A phenylalanine on a loop of the target, a transcriptional regulator from Actinomycetes, lies against side chains from several parts of the starting binder. That binder is a 79-residue miniprotein with three helices and a C-terminal tail. All structures and binding effects described here are computed rather than measured.

Target sequence: MSDFELSRSTAIDAPAPVVHALINDFHEWVAWSPWEGTDPALQRTYTGPSQGVGATYAWSGNRKAGRGSMRITDSTDREIGIRLEFLKPFKATNDVTFVLVPEGETTAVTWRMTGQRSAVMAAMNKVLHFDKMIGGDFDKGLRQLKARAEADQSA

Starting binder: SPHLSRPARALINSIRKRITVSMLRIIAAQSDDPEEKADIAAIIKDVQRIYAAAARNDEDPDVVDRKAKKAIAGFAFAQ

Predicted structure:
Amino acid sequence: MSDFELSRSTAIDAPAPVVHALINDFHEWVAWSPWEGTDPALQRTYTGPSQGVGATYAWSGNRKAGRGSMRITDSTDREIGIRLEFLKPFKATNDVTFVLVPEGETTAVTWRMTGQRSAVMAAMNKVLHFDKMIGGDFDKGLRQLKARAEADQSA
Amino acid sequence: SPHLSRPARALINSIRKRITVSMLRIIAAQSDDPEEKADIAAIIKDVQRIYAAAARNDEDPDVVDRKAKKAIAGFAFAQ
């Protein structure tokens, strides 16, 4: 098993509390998630608190959308930690962190993911470059988060 | 790339297909979950179909690579 880490960052023209609210509540993710629309028939289940630490979101969809869950493990003004578990088509456990650095009315956001890879999985990534594809999805999600947060700011 | 010959495109696509299918088969063999094995088998079938079309149409390896990655997308996100 080997460690992996990937991250992407953006600057959002909204205060950190506005951005935080969109990440800290899984019900808000449908407005900005880069994977929204992958399966129109996706089954979504929300358990635990409506937002914040302990809030849990589970999905079950077609082969492309898969099956898995997310749980908020940590939530401060500056950081939201999420345990990400995949069940289908492949099992994996990853840790996700959103880091929020306020700069007045602007927020720098980093979306980080860390986890472990078997030797086969690491070799597959070297051949197929899944990290680049996932990084592209993170960039798309951050662009949509930016758009959503900036719209909320002006409402 | 616009400068790759037809034999070079075919070779790159063939090598990538072989590596991708072989690695998916190793992952399936290591799994003790029948549903995961079946899902991987379906993914292998999709990947083989993509590369068969690429051979017929002399497709650019970068285009084929993106198609193959999307067919494995559930794995890539571990969604």

Each candidate adds one mutation to the baseline, the best design so far.

## Candidate 1: K69Q

Binder K69, in helix 3, hydrogen-bonds to the target's L128 backbone and rests against L128, H129, F130 and M133. Relative to the start, K69Q is predicted to make a better binder and becomes the baseline. Glutamine keeps the hydrogen bond and the L128 and F130 contacts. Removing a charge from this largely hydrophobic patch probably helps.

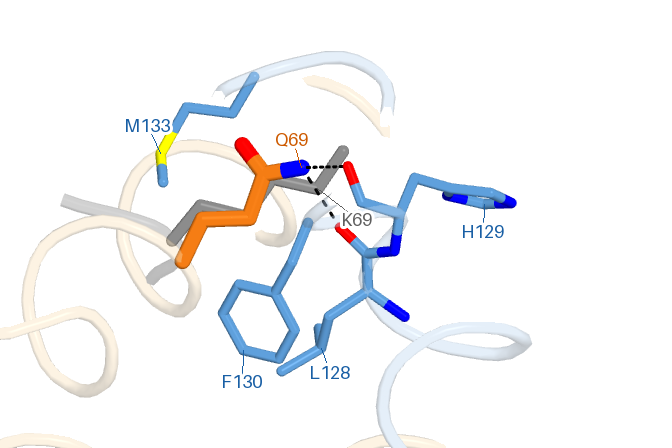
K69Q, with the old side chain gray, the new one orange and target L128, H129, F130 and M133 blue. Dashes in these pictures mark polar contacts in a single prediction; the text counts only contacts that most of the models share.

## Candidate 2: G74D

G74, in the binder's tail, only grazes target K64 and P89. Introducing G74D compromises predicted affinity, so glycine stays. Aspartate meets K64 and new contacts appear elsewhere, which leaves the loss unexplained. The tail may need glycine's backbone freedom.

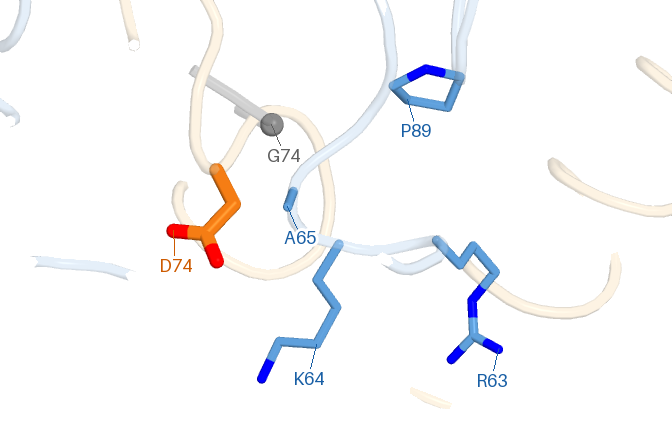
G74D beside target R63, K64, A65 and P89.

## Candidate 3: F75G

Tail residue F75 forms a backbone-to-backbone hydrogen bond with target K64. Swapped into the baseline, F75G leaves modelled binding about the same and is not kept. The bond needs no side chain and survives, while binder F77 gains a possibly compensating contact with target I134.

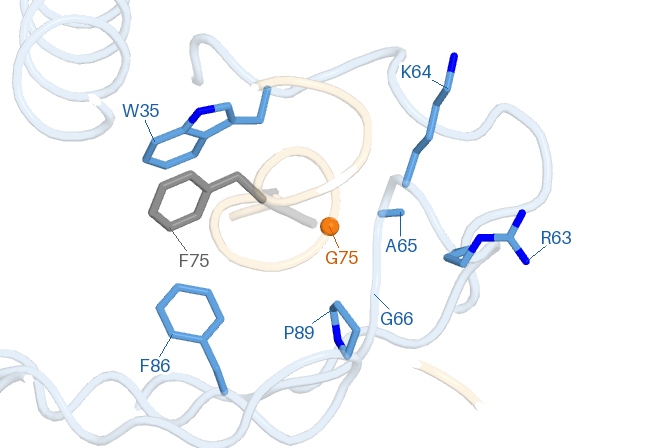
F75G among target W35, K64, F86 and P89.

## Candidate 4: E36W

Binder E36, in helix 2, brushes the target loop from K88 to K91. Against the baseline, E36W makes a poorer predicted binder and is dropped. Tryptophan lies against P89 and F90 and hydrogen-bonds to the P89 backbone. Losing a negative charge near two lysines may outweigh these additions.

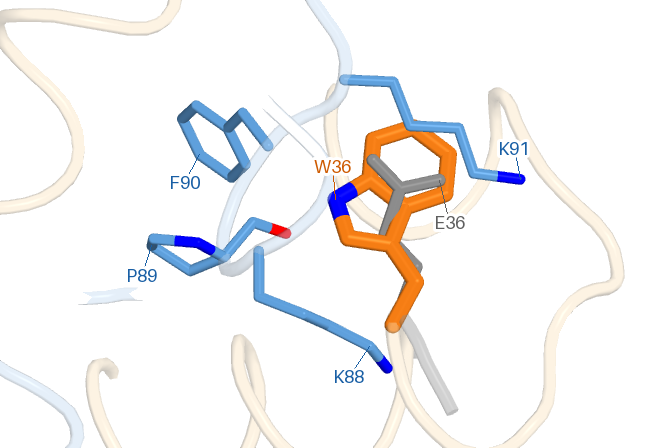
E36W beside target K88, P89, F90 and K91.

## Candidate 5: Q69M

Binder Q69 touches target L128 and F130 and hydrogen-bonds to the L128 backbone. With Q69M, computed affinity is conserved, and glutamine stays. Methionine gives up the bond but reaches target M133, apparently an even trade.

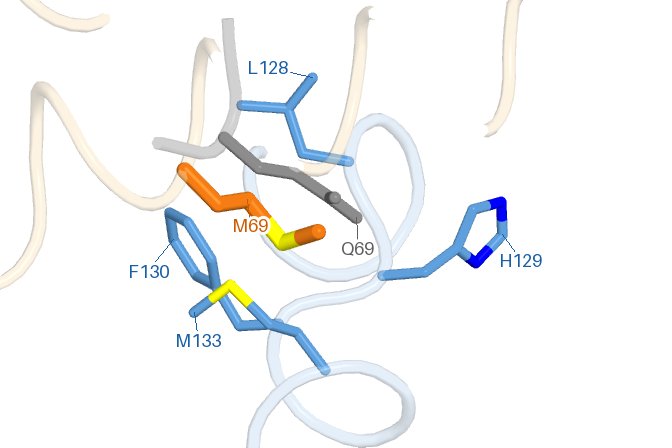
Q69M with target L128, H129, F130 and M133.

## Candidate 6: I27V

I27, in binder helix 1, contacts target F90, V120 and M121. The I27V change does not appreciably alter predicted binding and is set aside. The shorter valine keeps F90 and V120, suggesting that the M121 contact matters little.

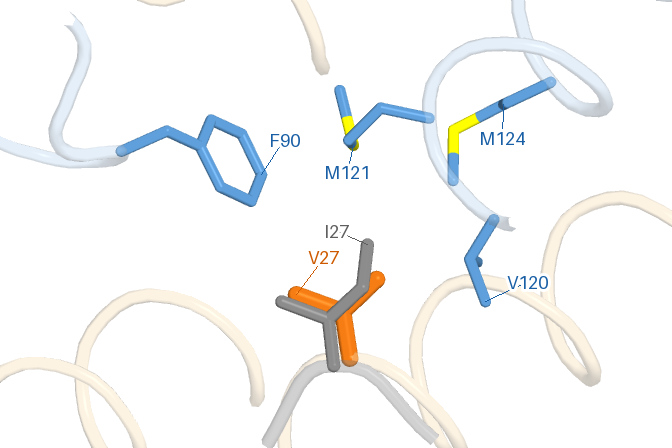
I27V with target F90, V120, M121 and M124.

## Candidate 7: K70R

Binder K70, in helix 3, has no lasting contact with the target. Relative to the baseline, K70R yields a better modelled binder and is carried forward. Arginine lies against target M133 and forms a salt bridge with D137. Its longer reach and broad charged group probably allow a pairing that lysine cannot hold.

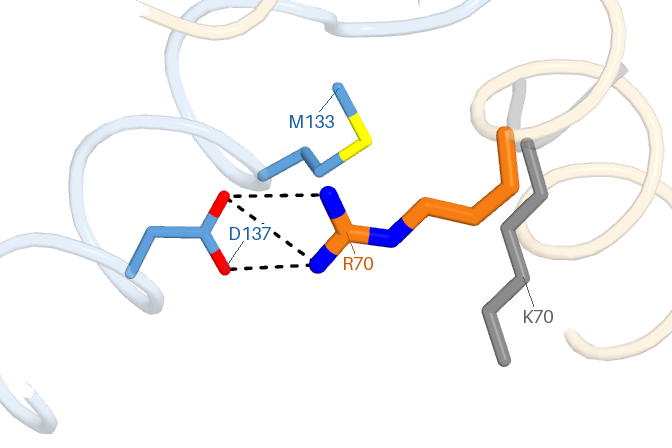
K70R beside target M133 and D137.

## Candidate 8: A73M

Binder A73, also in helix 3, touches target F130. Introducing A73M conserves expected affinity, so alanine remains. Methionine adds target M133, but binder Q79 loses target W35, and the changes may cancel.

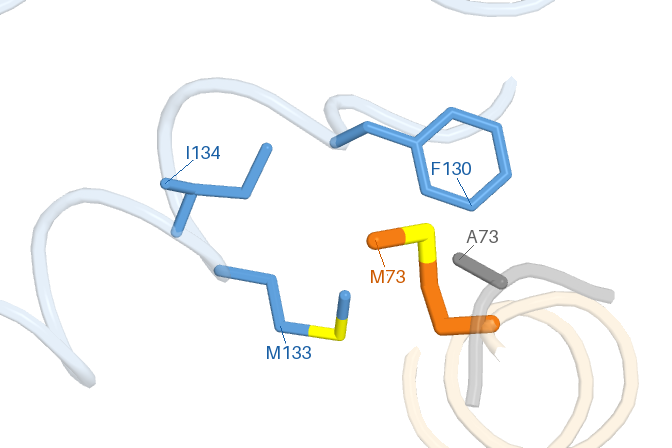
A73M with target F130, M133 and I134.

## Candidate 9: I43L

I43, in binder helix 2, sits against target P89 and F90. Swapping in I43L impairs predicted binding, and isoleucine stays. Leucine retains only F90, and binder Q69 loses a hydrogen bond to the target's H129 backbone. The two side chains are the same size, so branching likely determines the fit.

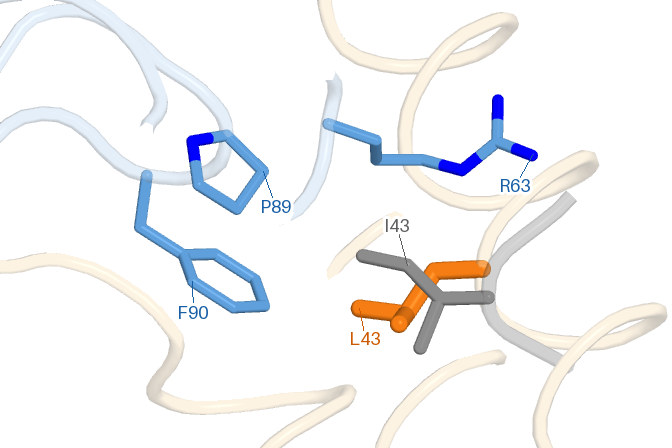
I43L beside target R63, P89 and F90.

## Candidate 10: I27R

Binder I27 still meets target F90, V120 and M121. Compared with the baseline, I27R makes an equivalent predicted binder and is not adopted. Arginine keeps only F90. Since valine is also tolerated, the other two contacts seem dispensable.

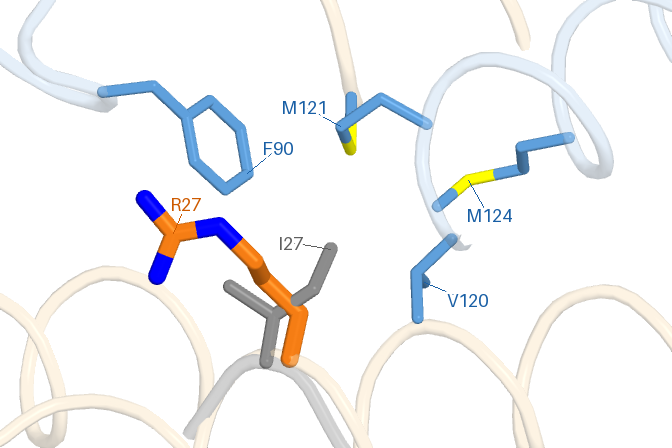
I27R among target F90, V120, M121 and M124.

## Candidate 11: I19L

Binder I19, in helix 1, makes only glancing contact with target V127. With I19L, computed affinity improves, and the mutation joins the baseline. Leucine's own contact is just as marginal, but binder M23 now reaches V127, so the benefit may be indirect.

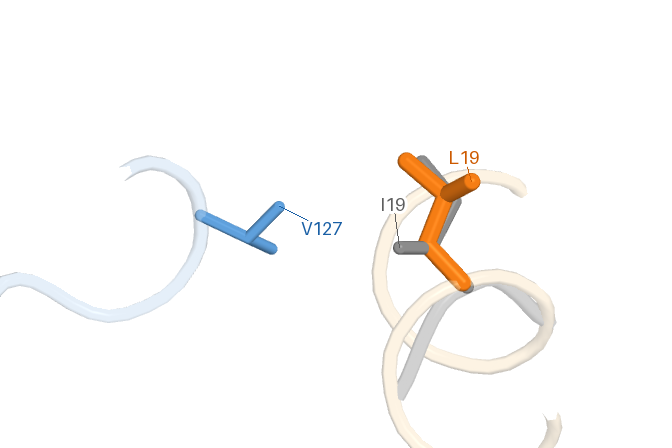
I19L beside target V127.

## Candidate 12: F75G

In the current baseline, binder F75 leans on target W35 and T38 as well as bonding to the K64 backbone. Here F75G leaves predicted binding essentially unchanged, and phenylalanine stays. The ring's contacts vanish, the bond persists, and binder F77 gains target V96. The backbone seems to matter more than the ring.

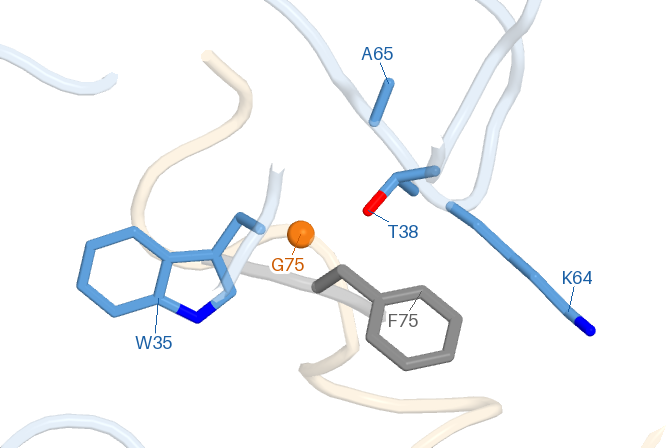
F75G with target W35, T38, K64 and A65.

## Candidate 13: A42L

A42, in binder helix 2, touches target R63. Relative to the baseline, A42L gives a comparable modelled binder and is not kept. The larger leucine finds no further partner, which may be why it adds nothing, and binder F77 loses target F86.

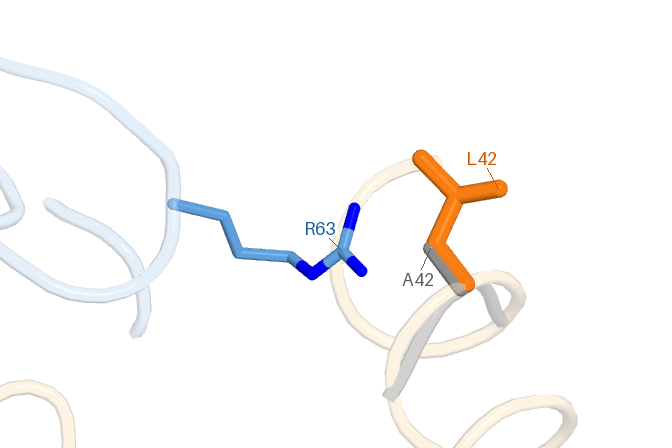
A42L beside target R63.

## Candidate 14: I72R

Binder I72, in helix 3, nestles among target F90, M124 and F130. Introducing I72R severely compromises predicted affinity, and the mutation is discarded. Arginine leaves all three for target L128, hydrogen-bonding to its backbone, while binder R16, I27 and Q69 each lose an interaction. This hydrophobic cluster probably cannot accommodate a charge.

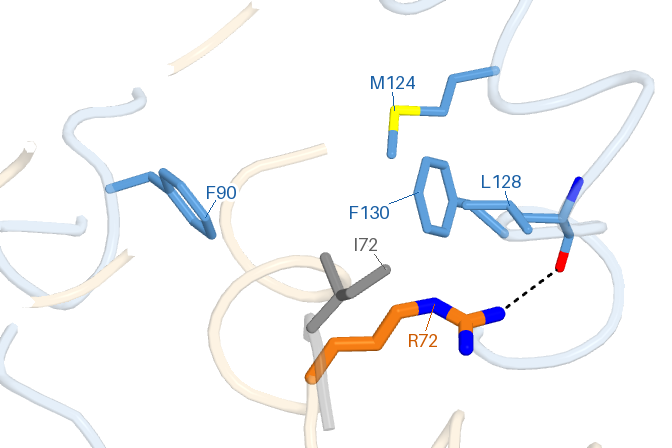
I72R among target F90, M124, L128 and F130.

## Candidate 15: Q69F

Binder Q69 now hydrogen-bonds to the backbones of target L128 and H129 and touches L128, F130 and M133. Swapped in, Q69F boosts modelled binding and is retained. The ring forfeits both bonds and covers F130, M133 and I134, while binder I72 and A73 lose F130 and R66 replaces R70 against M133. Methionine only matched glutamine, so aromatic shape likely adds something beyond hydrophobicity.

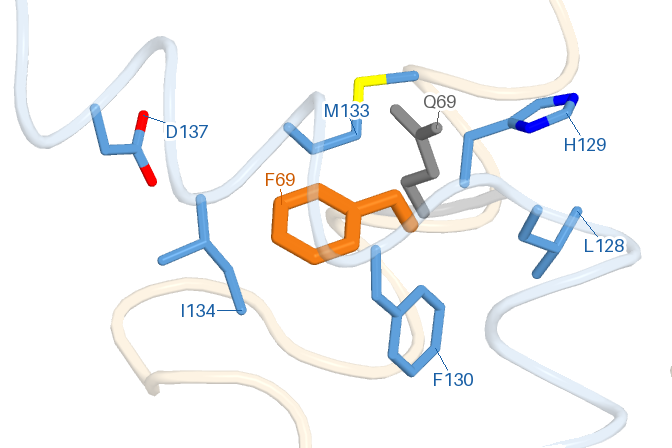
Q69F with target L128, H129, F130, M133 and I134.

## Candidate 16: R16K

R16, in binder helix 1, rests on target V127. Relative to the baseline, R16K makes a better predicted binder and is carried forward. Lysine keeps that contact and adds a hydrogen bond to the V127 backbone, perhaps because the shorter side chain places its charged tip more favorably.

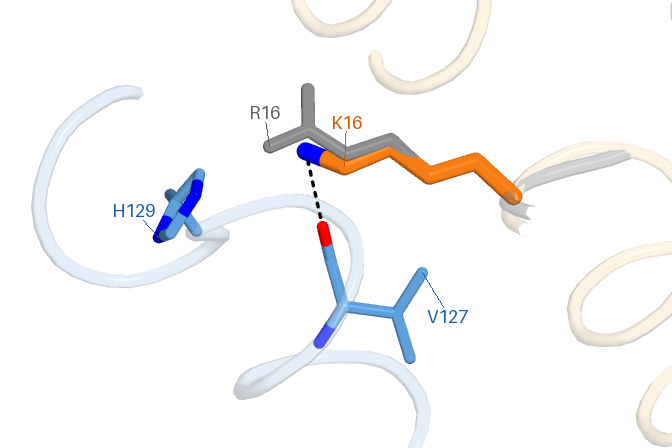
R16K beside target V127 and H129.

## Candidate 17: R66T

Binder R66, in helix 3, lies against target M133. With R66T, expected affinity is conserved, and arginine stays. Threonine makes the same contact, which apparently requires neither length nor charge.

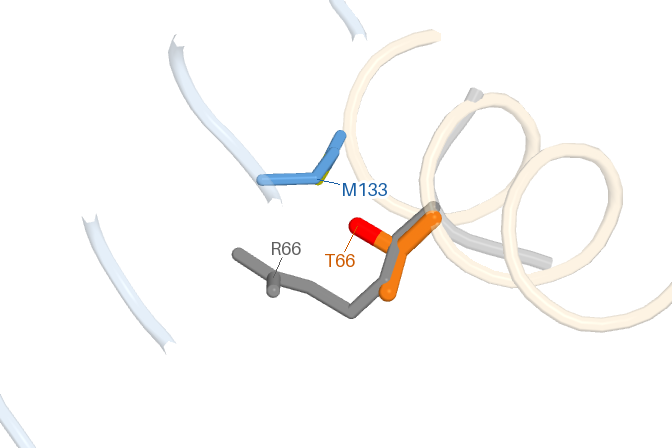
R66T beside target M133.

## Candidate 18: I72V

In this baseline, binder I72 again contacts target F90, M124 and F130. The I72V change hardly alters computed binding and is not adopted. Valine only skims the cluster. Binder D65 gains a hydrogen bond to target H129, and binder D33 loses its salt bridge to K88. A smaller nonpolar residue seems acceptable where arginine is not.

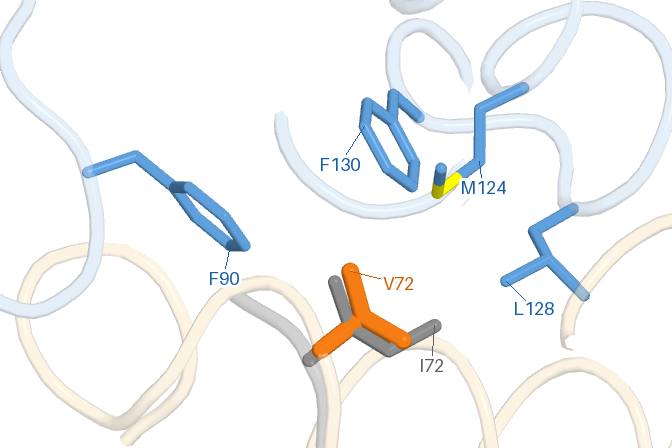
I72V among target F90, M124, L128 and F130.

## What the target wants from a binder

The best design is candidate 16, which carries R16K, I19L, K69F and K70R. It is predicted to bind far better than the start, with a confidently modelled interface.

Final binder: SPHLSRPARALINSIKKRLTVSMLRIIAAQSDDPEEKADIAAIIKDVQRIYAAAARNDEDPDVVDRKAFRAIAGFAFAQ

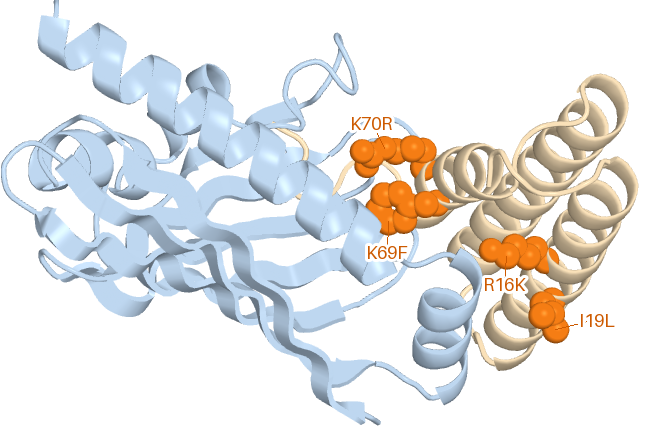
The final complex, with the target pale blue, the binder pale orange and side chains that differ from the start as orange spheres.

The predictions favor a nonpolar center: isoleucine at binder position 43 against target P89 and F90, isoleucine or valine at 72 facing F90, M124 and F130, and phenylalanine at 69 over F130, M133 and I134. Around it, they favor binder R70 pairing with target D137, binder K16 bonding to the target's V127 backbone, and leucine at 19 nearby.

Binder M23 and F77 each touch several hydrophobic target residues, and binder D33, E35 and D46 form salt bridges to target K88 or R63, but no candidate tests these positions. Binder positions 27, 42, 66, 73 and 75 tolerate the mutations tried without predicted gain.

The predictions argue most strongly against arginine at binder position 72, and also against leucine at 43, tryptophan at 36 and aspartate at 74. The last two both add contacts, so more contact alone does not ensure better predicted binding.